Target, a WXG100 family type VII secretion target from a Planctomycetota bacterium: MQPGNIVAAAGRMQEAMEQLQIKWGATRDHWNDSMAERFEDQRIRPMLEQINTALPALSQMAQALQQALIQCGEPGERAGL

Starting antibody Fv: VH: QVQLVQSGGGLVKPGGSLRLSCAASGFTFSKYRMSWIRQAPGKGLEWVSDISRSGDTTEYADFVKGRLTISRDNVKNSMYLHMNSLRVEDTAVYYCARNHHKFDVWGQGTLVTVSA VL: EIVMTQSPGTLSLSPGETATLSCRASQMVIFVDVAWYQQRRGQAPRLLIYGASKRHTDTPDRFRGSGSGTDFILTISRLEPEDFAVYYCQYNMIYPLTFGQGTKLEIK

The site comprised helical residues between Q14 and P56, plus loop residues N32 and D33. Binder residues carry the prefix H: (heavy) or L: (light) and are numbered sequentially along each chain; unprefixed residues are the target's. All structures and outcomes were computed, and no affinity was measured.

## Variant 1

H:R53Y + L:M28Q + L:F31N ranked lower than the starting design. H:R53 had formed a salt bridge with E37, L:M28 had rested on Q14 and E18, and L:F31 had lain against Q21, W24, I44 and L48. No reliable pose emerged, but losing both charge and hydrophobic surface was a plausible cause.

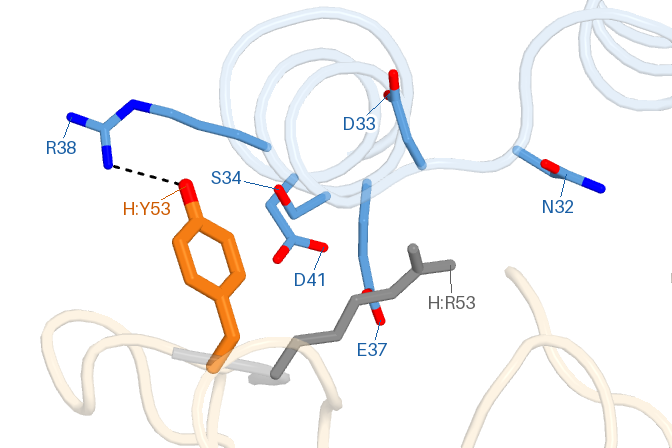
H:R53Y near target N32, D33 and E37, with the old side chain gray, the new one orange and target residues blue. These views use one predicted model apiece and draw its polar contacts as dashes; the text counts only contacts that most of the models share.

## Variant 2

H:T57N + H:H101D + L:I94L left predicted affinity about level. H:N57 gained a hydrogen bond to D41, and L:L94 kept isoleucine's contacts with L48, E49 and N52. H:D101 paired with R28 but sat near the like-charged E40, and L:D33 lost its own bridge to R28, so the changes may have cancelled.

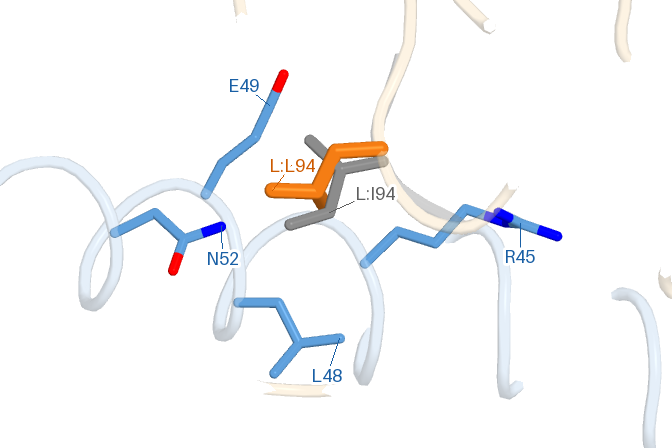
L:I94L beside target L48, E49 and N52.

## Variant 3

H:S52W + L:I94E + L:Y95F gave a large predicted loss and no dependable pose. Tryptophan may have crowded E37 and D41, which serine had only grazed. L:E94 would bring an acid beside L48 and E49, while L:F95 removed the hydroxyl from a ring lying on R45.

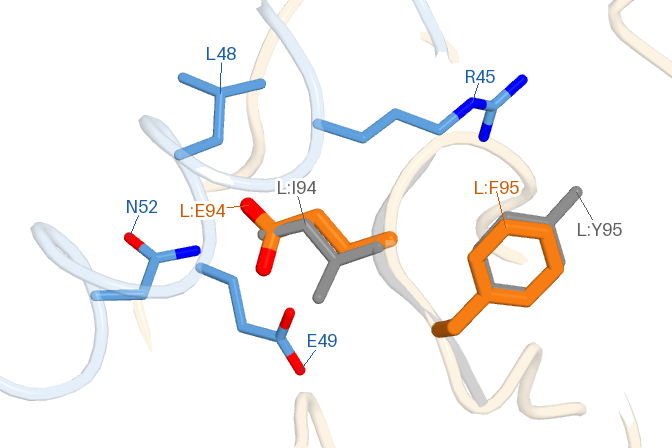
L:I94E + L:Y95F overlaid on the earlier pose, near target R45, L48 and E49.

## Variant 4

L:M93Y + L:I94L was computed to be favorable and became the running best. In CDR-L3, L:Y93 retained methionine's contacts with E40, R45 and L48, gave up I44 and added a hydrogen bond to E40. L:L94 touched the same residues as isoleucine, making tyrosine the likelier contributor, though it was not tested alone.

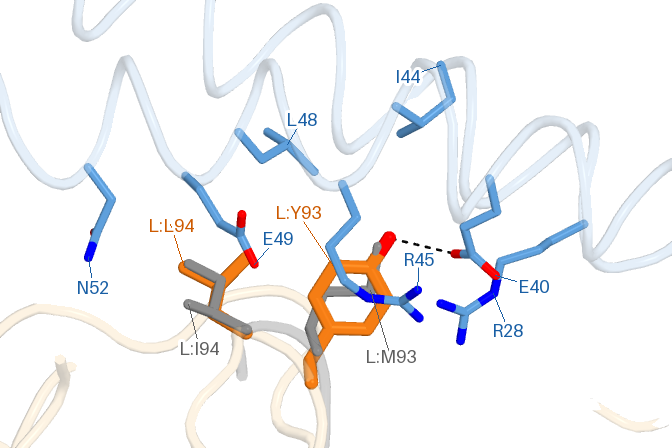
L:M93Y + L:I94L against target E40, R45, L48 and N52.

## Variant 5

With L:V29I + L:I30M + L:D33L, predicted affinity fell. L:M30 traded Q21 for M17 and N52, L:I29 and L:L33 made no persistent contacts, and L:F31 left W24. Extra hydrophobic bulk may have unsettled CDR-L1 beside the polar Q21 and R28.

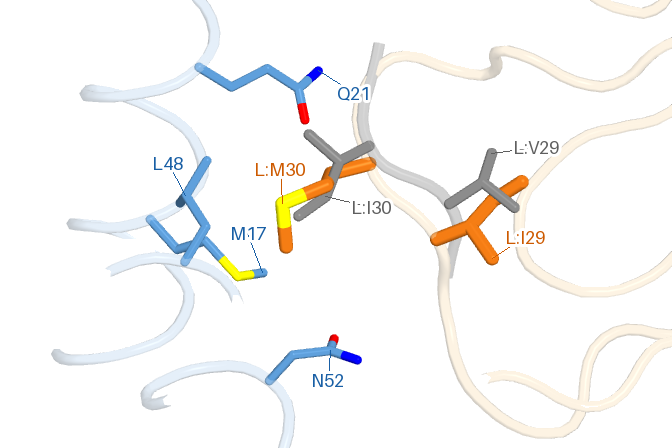
L:I30M + L:V29I near target M17, Q21, L48 and N52.

## Variant 6

L:F31L + L:Y95N ranked far lower, with no trustworthy pose. The swaps removed two aromatic rings, one against Q21, W24 and R28, the other against R45. Smaller side chains probably covered these surfaces less well.

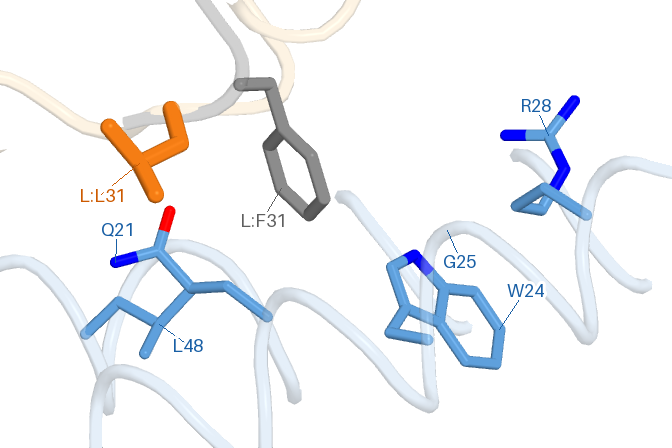
L:F31L near target Q21, W24 and R28.

## Variant 7

L:D33H + L:Y93N + L:Y95H was expected to reduce affinity sharply, and its pose was uncertain. L:D33 had scarcely reached R28, whereas both tyrosines had lain on R45 and L:Y93 had also bonded to E40. Shortening these two seemed the likelier cause.

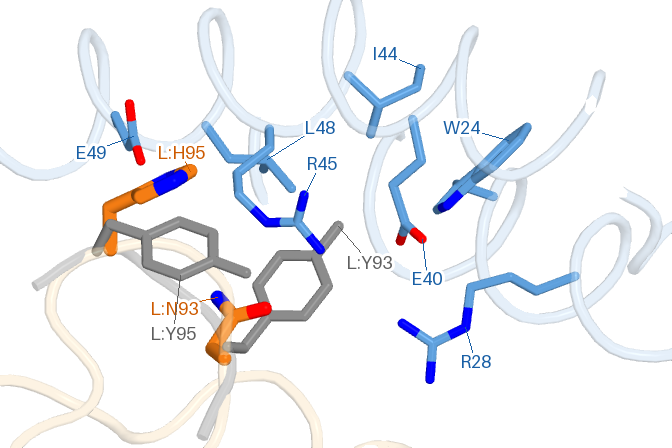
L:Y93N + L:Y95H overlaid on the earlier pose, near target E40, R45 and L48.

## Variant 8

H:S54E + L:V32I was computed to be roughly neutral. Serine had hardly touched the target, while the longer, acidic H:E54 formed a salt bridge with R38 and a hydrogen bond to S34. Position L:32 stayed off the interface. The new bonds may only have repaid the cost of displacing water.

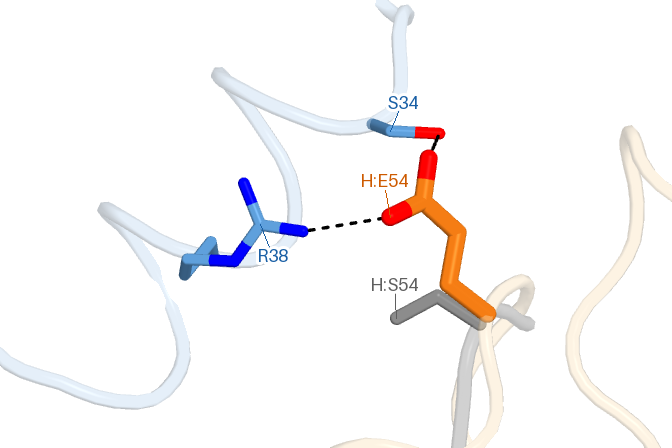
H:S54E beside target S34 and R38.

## Variant 9

A predicted loss followed H:R53K + L:V29I + L:I30Y. Lysine still bonded to N32 but lacked arginine's salt bridge with E37. L:Y30 spread across Q14, M17, L48 and L55, while all three of L:29, L:30 and L:31 gave up a contact or bond with Q21. The added packing apparently did not compensate.

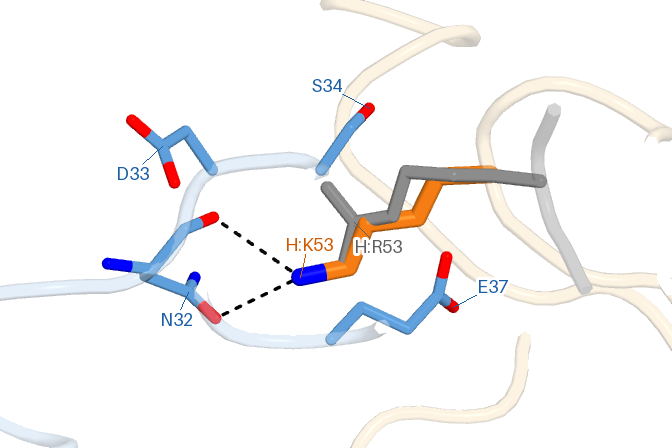
H:R53K near target N32 and E37.

## Variant 10

H:D56L + L:F31Y + L:L94Q was computed to be strongly unfavorable and could not be placed reliably. It removed the H:D56 salt bridge to R38, added a hydroxyl near W24 and R28, and replaced the leucine against L48 with a polar amide. Their separate effects were unresolved.

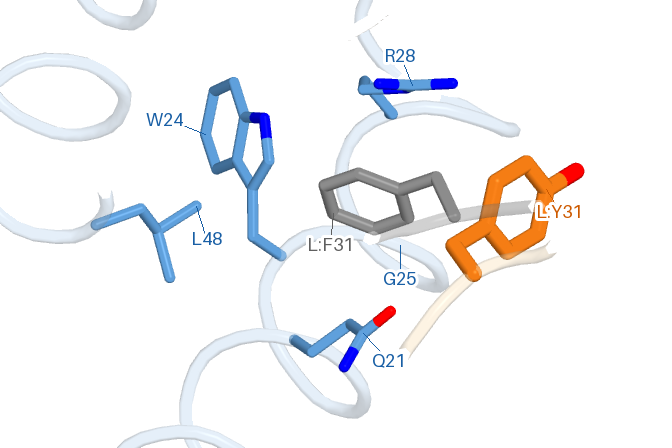
L:F31Y overlaid on the earlier pose, near target Q21, W24 and R28.

## Variant 11

Predicted affinity rose with H:S54E + L:I30S + L:D33N, which became the running best. H:E54 again engaged S34 and R38. L:S30 left L48 and hydrogen-bonded to E18, and L:N33 bonded to Q21, where aspartate had only brushed R28. Since H:S54E had brought no gain in variant 8, the polar CDR-L1 pair probably mattered. That loop now sat differently, with L:F31 on E18 and I22.

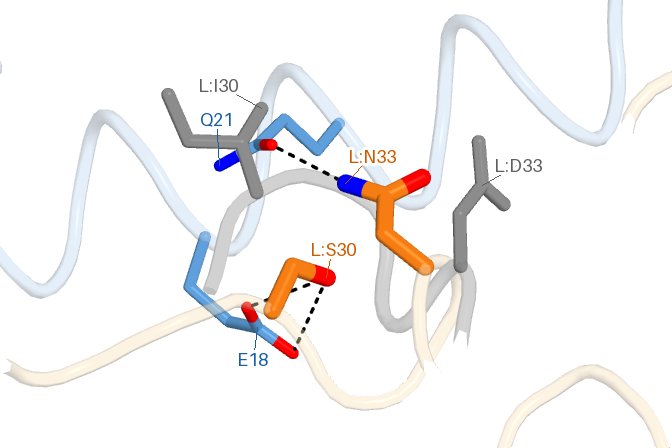
L:I30S + L:D33N near target E18 and Q21, with the old binder overlaid on the new pose.

## Variant 12

H:T57P + L:S30T + L:Y93L ranked far below the running best. Proline largely withdrew from D41, threonine lost serine's bond to E18, and leucine kept R45 but no longer reached E40. Thinning three parts of the interface together probably explained the drop.

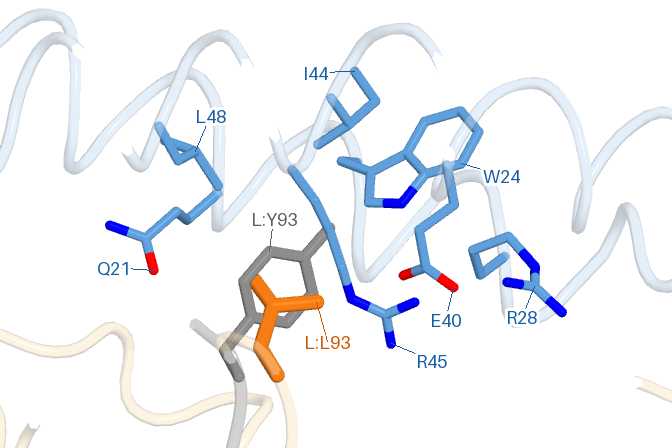
L:Y93L near target E40 and R45.

## Variant 13

H:E54N + L:Y93F made little predicted difference. H:N54 lost S34 and R38. L:F93 could not hydrogen-bond to E40 but added packing against W24, I44 and L48, while H:H101 picked up a bond to E40. At L:93 the ring thus appeared more important than the hydroxyl.

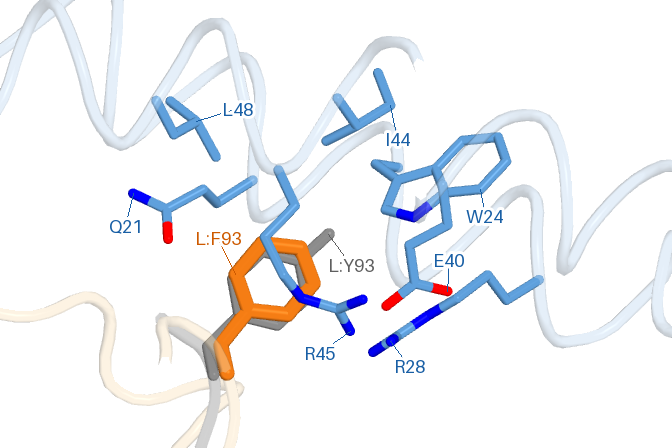
L:Y93F among target W24, E40, I44, R45 and L48.

## Variant 14

H:R53Y + H:T57G + L:F31W ranked about even with the running best. H:Y53 lost the E37 salt bridge but hydrogen-bonded to R28 and N32 and still covered N32, D33 and E37. Glycine gave up D41, and L:W31 touched only I22. A large polar side chain could apparently stand in for arginine here.

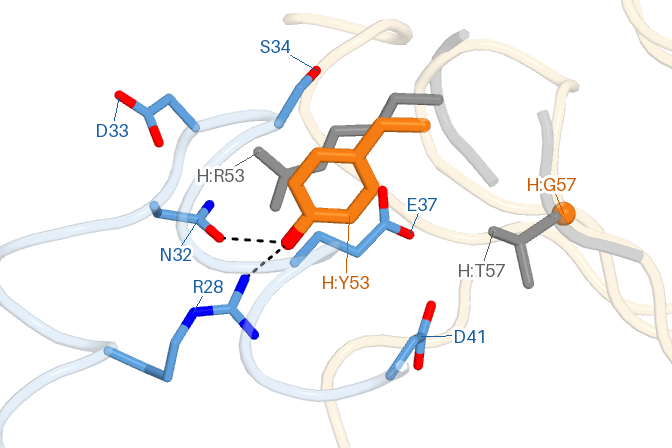
H:R53Y + H:T57G near target R28, N32, E37 and D41.

## Variant 15

H:R53K + H:E54V + L:Y95R was expected to reduce affinity. Lysine lost the E37 salt bridge and the D33 contacts, and valine could not pair with R38. L:R95 replaced ring packing on R45 with a nearby positive charge, which was probably repulsive.

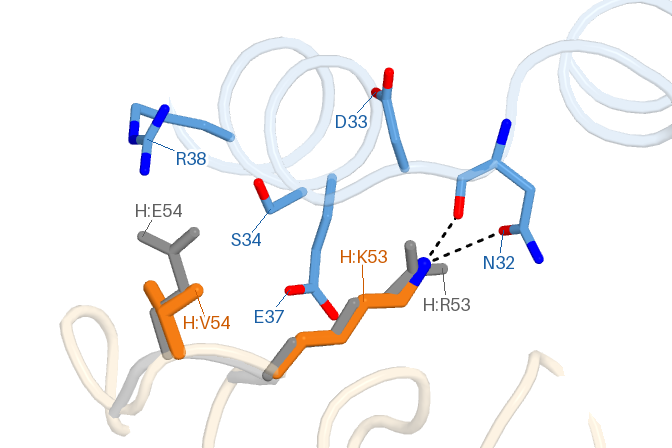
H:R53K + H:E54V near target N32, S34, E37 and R38.

## Variant 16

H:H100N + L:F31Y + L:V32I gave a predicted gain and became the running best. Position H:100 made no lasting contact before or after, L:Y31 kept I22 but left E18, and L:I32 lay on Q21 and I22 as valine had. These contacts did not explain the gain. Both light-chain swaps had appeared earlier without benefit, but with other partners and before CDR-L1 shifted.

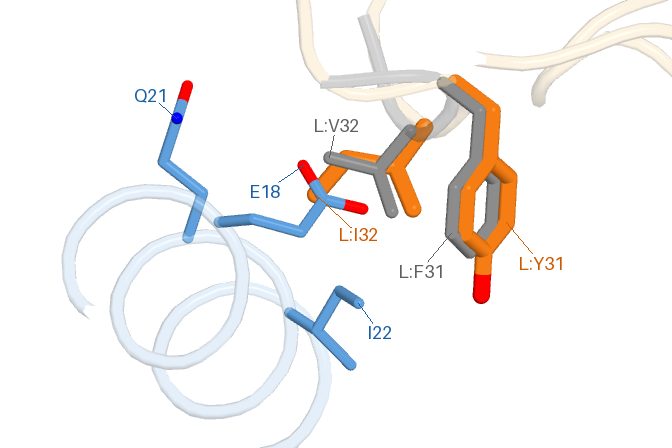
L:V32I + L:F31Y beside target E18, Q21 and I22.

## Variant 17

Predicted affinity fell steeply with H:R53N + L:N33V + L:L94W, and no convincing pose remained. Asparagine could not reproduce arginine's salt bridge to E37, and valine lacked the amide that had bonded to Q21. Tryptophan may have overfilled leucine's place among R45, L48, E49 and N52.

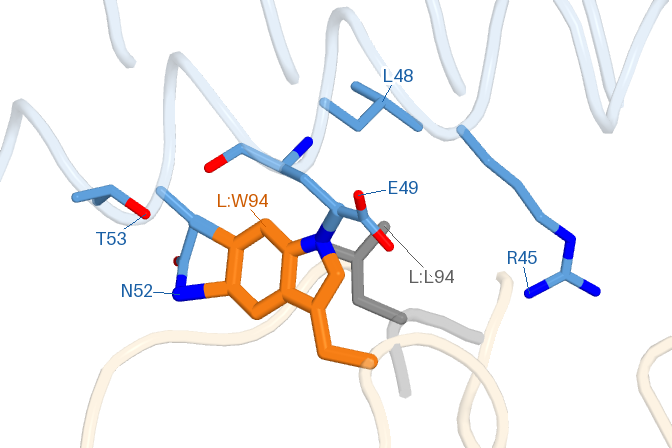
L:L94W near target R45, L48, E49 and N52.

## Final design

Variant 16 was the best overall, carrying the swaps of variants 4, 11 and 16. It ranked far higher than the start, with a moderately confident predicted interface.

Final sequence: VH: QVQLVQSGGGLVKPGGSLRLSCAASGFTFSKYRMSWIRQAPGKGLEWVSDISREGDTTEYADFVKGRLTISRDNVKNSMYLHMNSLRVEDTAVYYCARNNHKFDVWGQGTLVTVSA VL: EIVMTQSPGTLSLSPGETATLSCRASQMVSYINVAWYQQRRGQAPRLLIYGASKRHTDTPDRFRGSGSGTDFILTISRLEPEDFAVYYCQYNYLYPLTFGQGTKLEIK

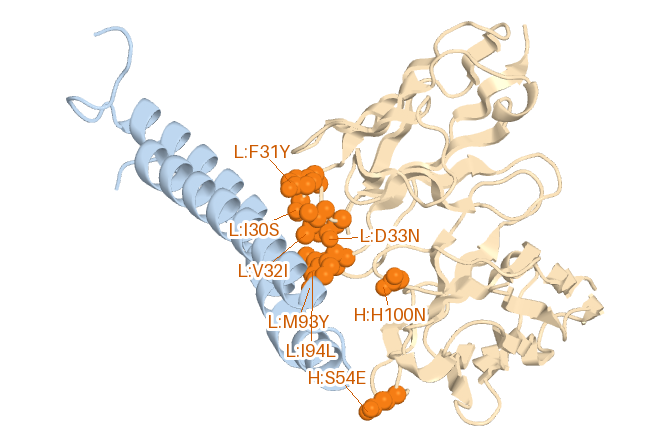
The final complex, with the target pale blue, the binder pale orange and changed side chains as orange spheres.

The predictions favored a heavy chain matched to the target's charges. H:R33, never varied, paired with E37 and D41, while the acidic H:D56 and the more replaceable H:E54 met R38. H:53 suited a large hydrogen-bonding side chain across N32 to E37, with arginine retained and tyrosine tolerated in one combination.

In CDR-L3, they favored aromatic L:93 against E40 and R45, medium-sized aliphatic L:94 against L48, and tyrosine at L:95 on R45. In CDR-L1, they favored small polar residues at L:30 and L:33 for E18 and Q21, with aromatic L:31 and aliphatic L:32 covering I22.

Changes to avoid were lysine or asparagine at H:53, extra bulk at L:30, nonaromatic residues at L:31, small or aliphatic replacements for L:Y93, polar or oversized residues at L:94, and replacement of L:Y95. Every swap was tested in combination, so these preferences remained inferences.